# Fitting a helical minibinder to an AMIN-like domain

How do you hold on to a surface made mostly of loops, where acidic side chains sit among aromatic rings and small residues? A partner must cover the nonpolar patches without leaving polar groups stripped of water and unpaired. That is the problem posed by our site on an AMIN-like domain-containing protein from Gammaproteobacteria.

Here is the target: MARTRLRTAALAVIVPSALAGCAPGADNEPDHSPQAQAVQSAQAPAWTAGIVDRPQPDAPAATLVAVRTGSHDGFDRTVFEFGERLPGYHVEYIDSPVRKCGSGQVTQMAGDGWLEVRMSPAKTHTREGQSTIAERERTPDLPVLSELELTCDFEGVVTWVFGVESPNRYQVRELSSPPRLVIDIKH

And here is the starting binder, 67 residues long: QEEIPEEDRQVLFLQMYLAFKRKAKEDGIEKAVESSKKNIDMITSHPESKEKFLKKLEEIKEEVEKQ

Co-folded model of the target and the binder:
């Protein structure tokens, strides 16, 4: 008999509301912020050196189908393209050593900083076991982005680590059609 | 170029401290200072931000030298 827990569950979801920003209504939707913030953080990115975190624990696994890099005026860009939807993600500068998940084996990576992009739930292979990405490691040698490597593809977690010349601030952006997670590292 | 906000500066100070200790252990303090100055130049060209990072680098160097 967890009838009182329904109220508790409702209290745990006190935040969710979708706001129409222009709505004149004296709306009693005080819970719009979390939902809008999750979407808006992708649309209006800030340069940061801190953590960027957007979990999606209940979503089906997203398939990573392409990884592209390029230098632009003012930043180096990495694009993670997905087939169906974006996964949740957690982006953070980590300390050395950089390790592959599962085995724990140390992998040597270029740079003086390491930006970890952990994407979940995600995968890099089809149900039949075929890889959906061309490369697990690249050395594009861009102004800041020296190397990137797939360090995890295990139990619904896909992790790439960027070896950077300096731990510059970065931006995270979500795009659609197709779904793309974009990481820009500031020059 | 904008000055780096205090929130980001504090995170970057931690990263600089960790990188300094690692480099000092591997190649000595003189090399760690050189590497850190290079990284500061890459992080920002804003004069006030750079001054704050250079001041922090000196504090880090002194702290590591006491160890």
């Amino acid at each position: 008999m967890a009838r009182t827990r329904l109220r508790t569950a409702a209290l745990a979801v006190i935040v969710p509301s979708a706001l129409a920003g222009c709505a004149p209504g004296a709306d009693n939707e005080p819970d719009h912020s979390p939902q809008a913030q999750a979407v808006q953080s992708a649309q209006a990115p800030a340069w940061t050196a801190g953590i960027v975190d957007r979990p999606q624990p209940d979503a089906p696994a997203a398939t990573l189908v392409a990884v592209r890099t390029g230098s632009h005026d003012g930043f180096d860009r990495t694009v993670f393209e997905f087939g169906e939807r974006l996964p949740g993600y957690h982006v953070e500068y980590i300390d050395s050593p950089v390790r592959k998940c599962g085995s724990g084996q140390v992998t040597q990576m270029a740079g003086d900083g390491w930006l970890e992009v952990r994407m979940s739930p995600a995968k890099t292979h089809t149900r039949e076991g075929q890889s959906t990405i061309a490369e697990r490691e690249r050395t594009p040698d861009l102004p800041v982005l020296s190397e990137l490597e797939l360090t995890c593809d295990f139990e619904g977690v896909v992790t790439w680590v960027f070896g950077v010349e300096s731990p510059n601030r970065y931006q995270v952006r979500e795009l659609s059609s197709p779904p793309r997670l974009v990481i820009d590292i500031k020059h | 170029q904008e000055e780096i906000p205090e929130e980001d500066r504090q995170v970057l100070f931690l990263q600089m401290y960790l990188a300094f200790k690692r480099k000092a252990k591997e190649d000595g303090i003189e090399k760690a200072v050189e590497s850190s100055k290079k990284n500061i130049d890459m992080i920002t060209s804003h004069p006030e931000s750079k001054e704050k990072f250079l001041k922090k680098l000196e504090e880090i160097k002194e702290e590591v030298e006491k160890q």

Every complex we discuss is a model, and every binding outcome is a prediction drawn from such models, not a measurement.

The binder's first helix meets the target around A49, Y93 and D95, while its second lies against the loop from E165 to N168. Mutations are always in the binder, and each design is built on the running best and compared with it.

## D8I/K38M

D8I/K38M is predicted to be damaging. In the starting design, binder D8 rests against target T48 and R169 and hydrogen-bonds to the A49 backbone, while binder K38 forms a salt bridge with target E165. Neither nonpolar replacement can offer those polar bonds. The model finds no reliable placement, and we cannot divide the blame.

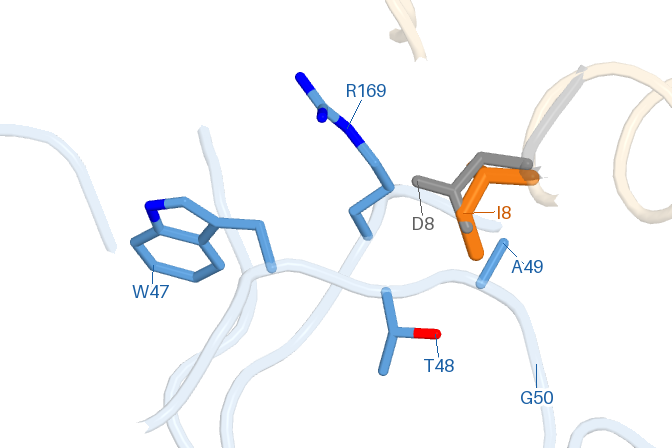
D8I near target T48, A49 and R169, with the variant overlaid on the earlier pose; close-ups show the old side chain gray, the new one orange and target residues blue. Dashes in these pictures mark polar contacts in a single prediction; the text follows the consensus of the predictions, so the two can differ.

## M42E

The prediction for M42E is damaging too. Binder M42, in the second helix, lies against target E165 and S166, and its backbone hydrogen-bonds to N168. The variant's position is uncertain, but putting a carboxylate beside E165 plausibly trades packing for repulsion.

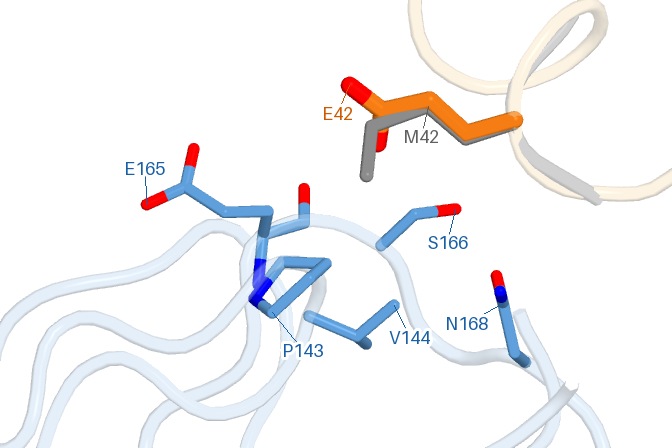
M42E near target E165, S166 and N168, overlaid on the earlier pose.

## K38P

K38P is expected to be damaging. It removes the lysine that pairs with target E165, and no clear binding mode emerges. Proline also disrupts helices, so this does not isolate the value of the charge.

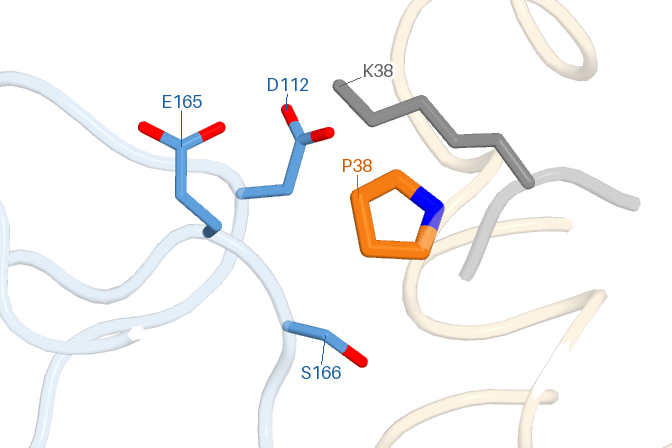
K38P near target D112, E165 and S166, overlaid on the earlier pose.

## R22K

Conservative as it looks, R22K is predicted to be damaging. Binder R22, in the first helix, makes a salt bridge with target D95 and leans on W114. With lysine, the docking becomes unreliable. The charge is unchanged, so arginine's reach and flat guanidinium group may be what count.

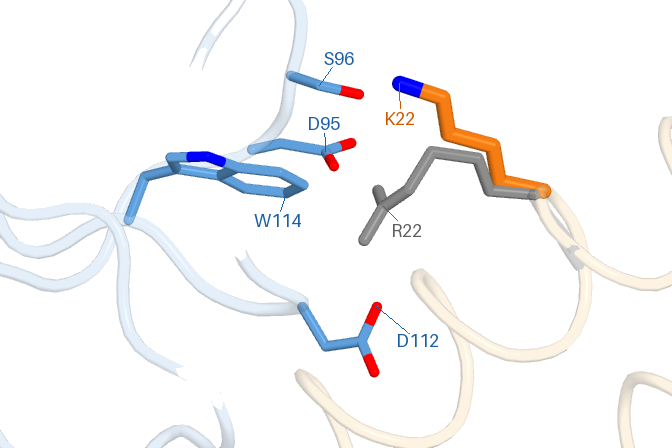
R22K near target D95 and W114, overlaid on the earlier pose.

## D8E

D8E comes out as damaging in the prediction, with no dependable arrangement of the complex. Glutamate keeps the charge but adds a methylene, which may misplace the carboxylate relative to the target's A49 backbone.

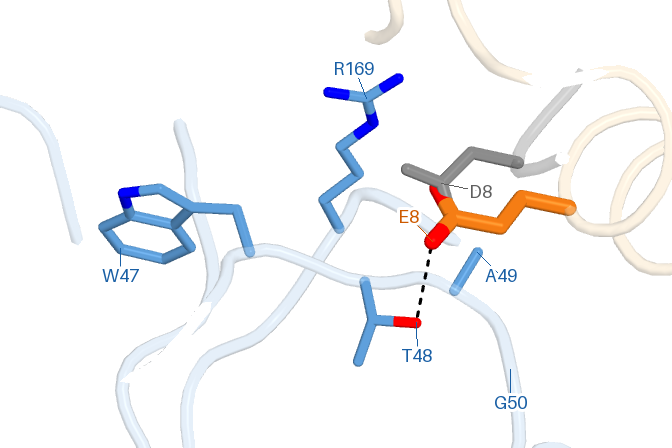
D8E with target T48, A49 and R169.

## D8T

For D8T, the computed effect is damaging, and the binder's placement is unresolved. Threonine can hydrogen-bond, but it is neutral and branched, probably a poor stand-in for aspartate between target A49 and R169.

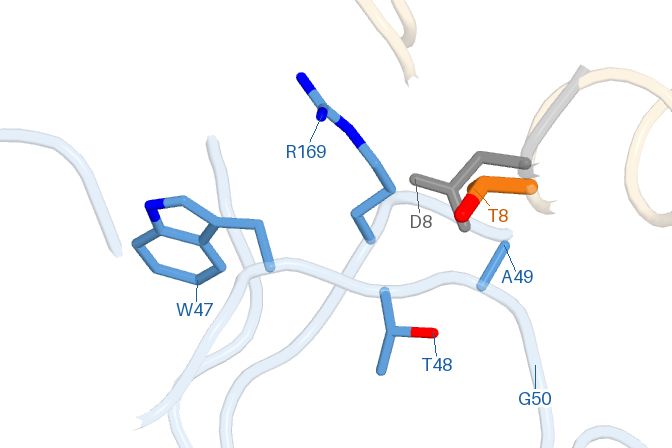
D8T near target T48, A49 and R169, overlaid on the earlier pose.

## N39D

N39D is predicted to be damaging. Binder N39 touches target S166 and hydrogen-bonds to it through its own backbone. Aspartate has nearly the same shape, yet gives no trustworthy complex. Its negative charge may be unwelcome near target D112 and E165.

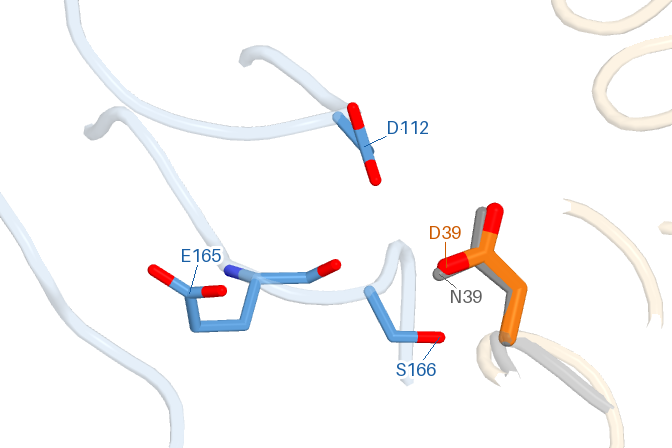
N39D near target D112, E165 and S166, overlaid on the earlier pose.

## D8N

The reverse exchange, D8N, is also modelled as damaging, with no settled orientation. Asparagine preserves the size of binder D8 but not its charge. Together with glutamate and threonine, it suggests that the spot beside target A49 and R169 wants both short length and negative charge.

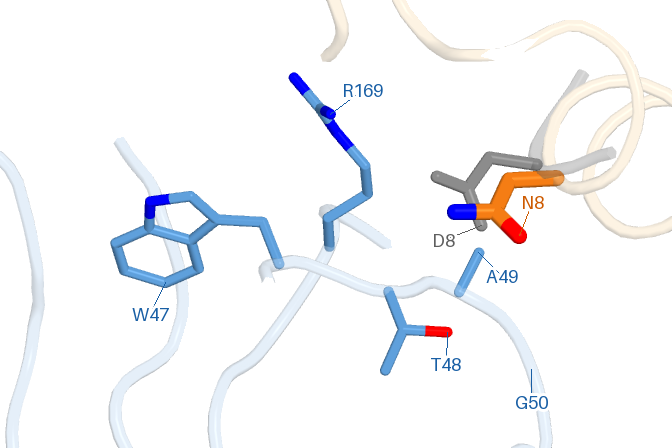
D8N near target T48, A49 and R169, overlaid on the earlier pose.

## L12K/K38S

We get a damaging prediction for L12K/K38S. Lysine puts a charge where binder L12 covers target A49, and serine gives up the salt bridge to target E165. Either could explain why the model cannot place the binder convincingly.

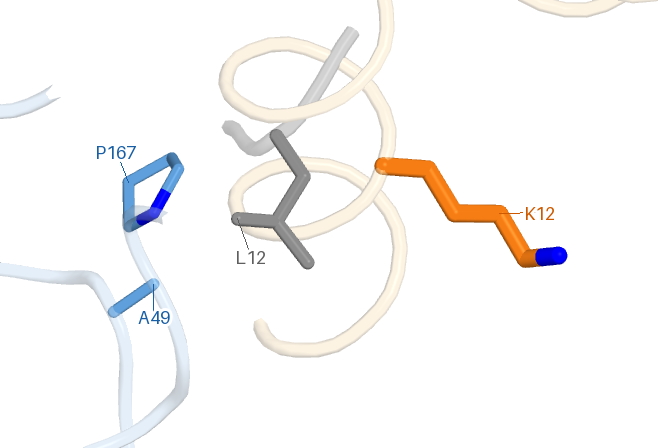
L12K with target A49 and P167.

## D8N/R22Q

D8N/R22Q is predicted to be damaging. It neutralizes both the aspartate by target R169 and the arginine paired with target D95, leaving the binding geometry in doubt. D8N already fares poorly alone, so we learn little about glutamine.

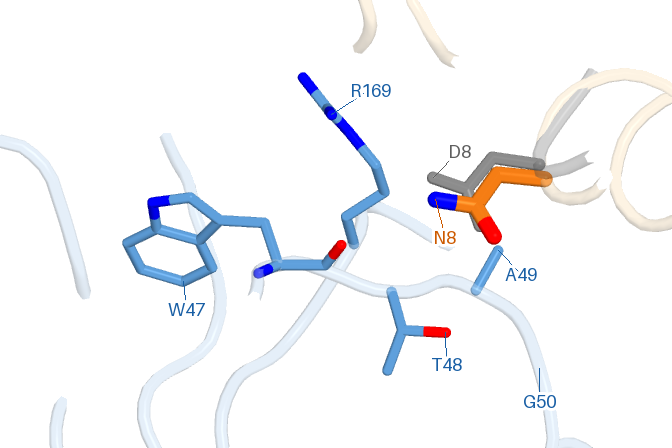
D8N, from the double mutant, near target A49 and R169, overlaid on the earlier pose.

## Q1H/N39D

Combining Q1H with N39D is expected to be damaging. Binder Q1, at the chain's tip, only grazes target K186, whereas N39 sits against S166. Again there is no credible docking, and N39D alone is enough to produce that result.

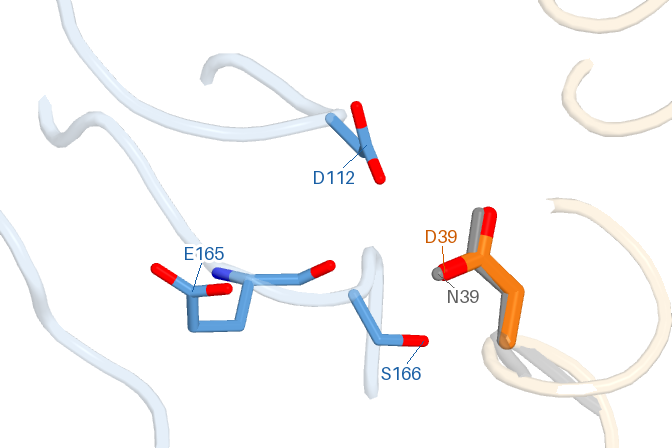
N39D, from the double mutant, near target D112, E165 and S166, overlaid on the earlier pose.

## Q15A

Q15A is damaging, according to the model. Binder Q15 reaches from the first helix to the rings of target Y93 and P167. The variant has no well-defined placement, perhaps because alanine is too short to fill that space.

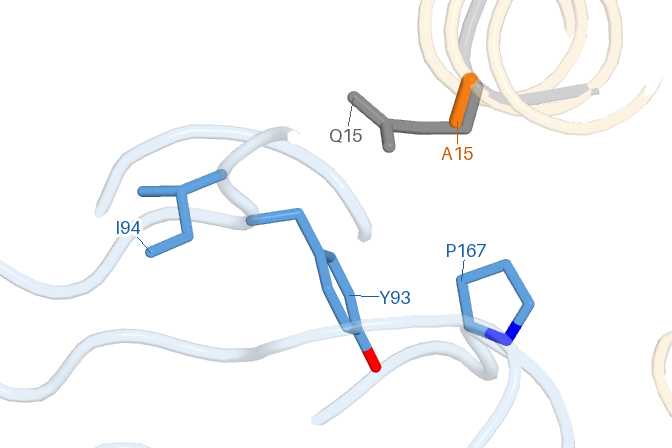
Q15A near target Y93, I94 and P167, overlaid on the earlier pose.

## A19S

A19S is predicted to be strongly advantageous. Binder A19, in the first helix, has no lasting contact with the target, but serine hydrogen-bonds to target D112. A small hydroxyl donor suits a carboxylate and needs little extra room, which may explain the gain. This design becomes the running best.

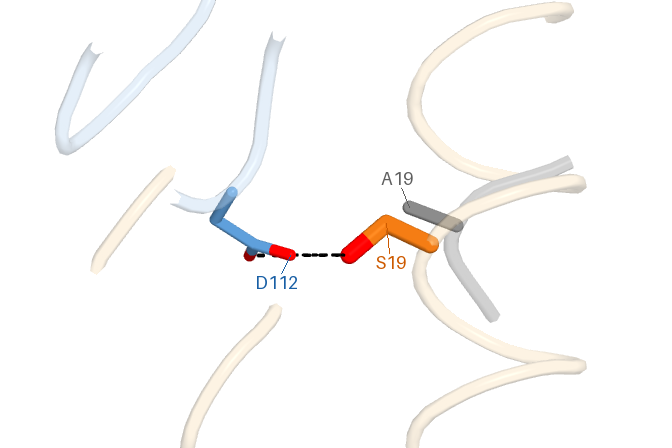
A19S with target D112.

## M16L/L18R

On that background, M16L/L18R is predicted to be advantageous. Neither methionine nor leucine at binder position 16 touches the target consistently. At position 18, leucine lies against target D95, and arginine keeps that contact while adding a salt bridge. Binder K23 also comes to rest on target D112.

The new charge pair is the tempting explanation, but neither mutation is tried alone. Both join A19S in the running best.

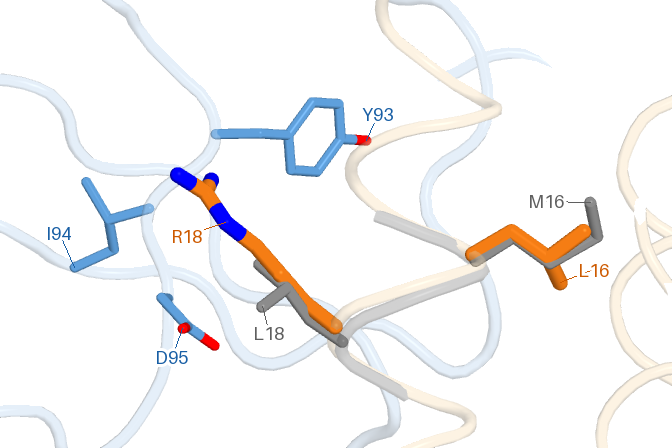
L18R and M16L with target Y93, I94 and D95.

## K23H/M42Y

The model rates K23H/M42Y as damaging. In the running best, binder K23 forms a salt bridge with target D112; histidine offers a hydrogen bond instead. Tyrosine at 42 still touches target S166, but loses methionine's contact with E165 and the backbone bond to N168. Binder N39 also lets go of S166.

New contacts, including binder Q15 with the target's I94 backbone, apparently do not compensate. The weaker charge pairing, the bulky ring or both could be responsible.

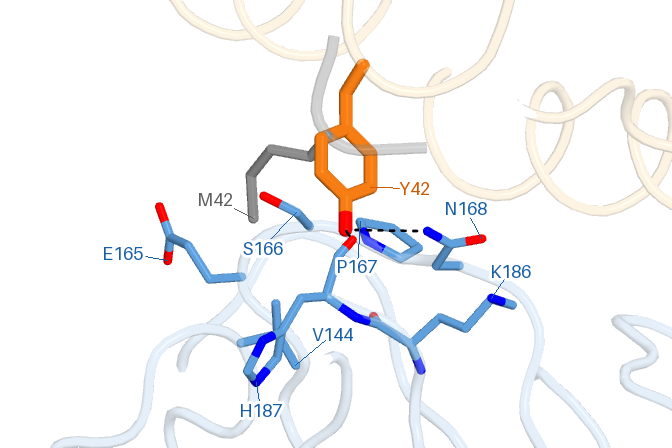
M42Y with target E165, S166, P167 and N168.

## I43V

I43V removes just one carbon, yet is predicted to be damaging. Binder I43, in the second helix, sits on target P167, while valine merely brushes S166 and N168. Binder N39 gains a hydrogen bond to target D112 and M42 reaches V144, but V11 leaves G50. Lost cover over the proline ring is a likely cost.

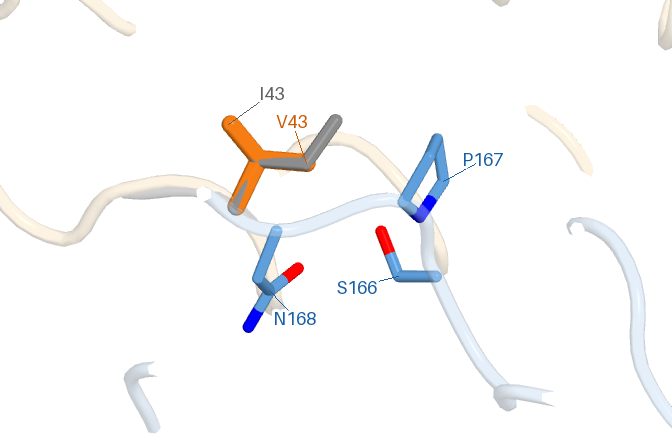
I43V with target S166, P167 and N168, the old binder overlaid on the new pose.

## N39H

For N39H, the prediction is damaging. Where asparagine meets target S166, histidine packs against D112, E165 and S166, hydrogen-bonding to D112, S166 and the E165 backbone. However, the bond from the binder's backbone to S166 disappears, binder M42 loses target E165, and V11 loses G50.

These contacts do not readily explain the result. With aspartate also disfavored, the position may prefer something both compact and neutral.

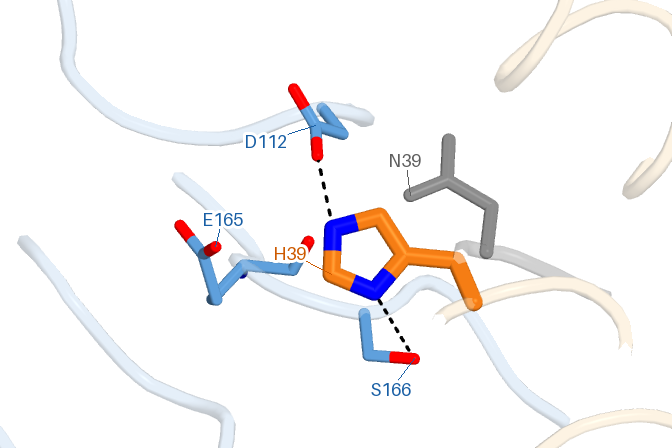
N39H with target D112, E165 and S166.

## Q15L

Q15L is predicted to be advantageous. Leucine touches the same target residues as glutamine, Y93 and P167, so the difference presumably lies in the chemistry. It offers those rings a nonpolar surface with no amide to bury, and has the bulk that alanine lacks. We carry it forward.

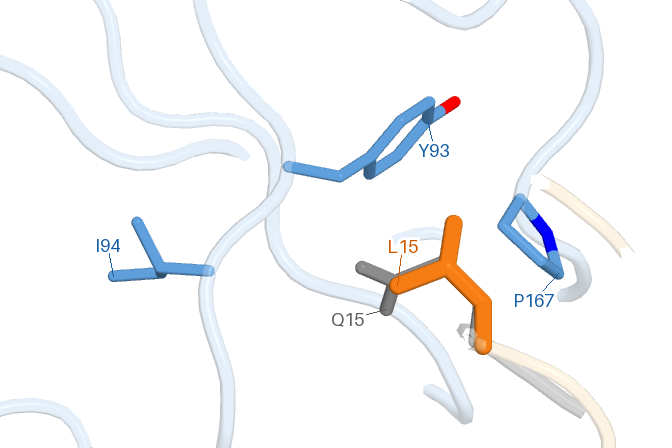
Q15L with target Y93, I94 and P167.

## Q15L/M16L/L18R/A19S

The overall best design combines Q15L/M16L/L18R/A19S. It is predicted to be far better than the start, and its interface is modelled with confidence.

Its sequence is: QEEIPEEDRQVLFLLLYRSFKRKAKEDGIEKAVESSKKNIDMITSHPESKEKFLKKLEEIKEEVEKQ

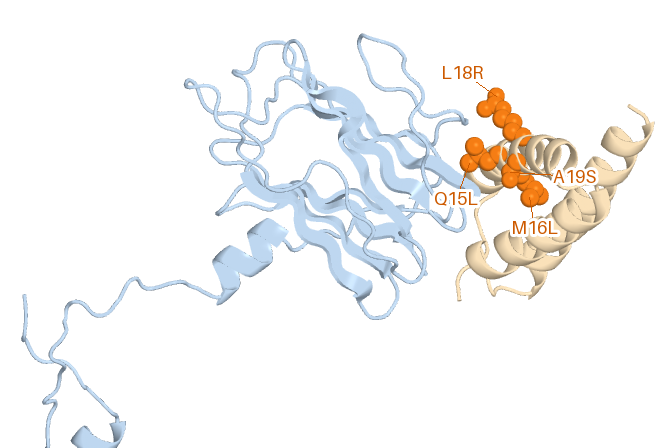
The whole final complex, target pale blue and binder pale orange, with side chains that differ from the start as orange spheres.

## What this target wants

The predictions favor nonpolar cover for the target's rings and small residues: binder L15 on Y93 and P167, I43 on P167, and V11 and L12 on A49. Shortening position 15 or 43 is disfavored.

Around the target's acids, they favor positive charges and hydrogen-bond donors, with binder R18 at D95 and K23 at D112. Serine at 19 brings a large predicted gain, although its bond to D112 is not a steady feature of the final model, where binder N39 bonds to that aspartate.

They also favor keeping binder D8 by target T48, A49 and R169, R22 against W114, and N39 and M42 along the E165 to N168 loop. What they discourage is adding acids beside that loop, enlarging position 39, putting proline at 38, and assuming that a similar residue can replace D8 or R22.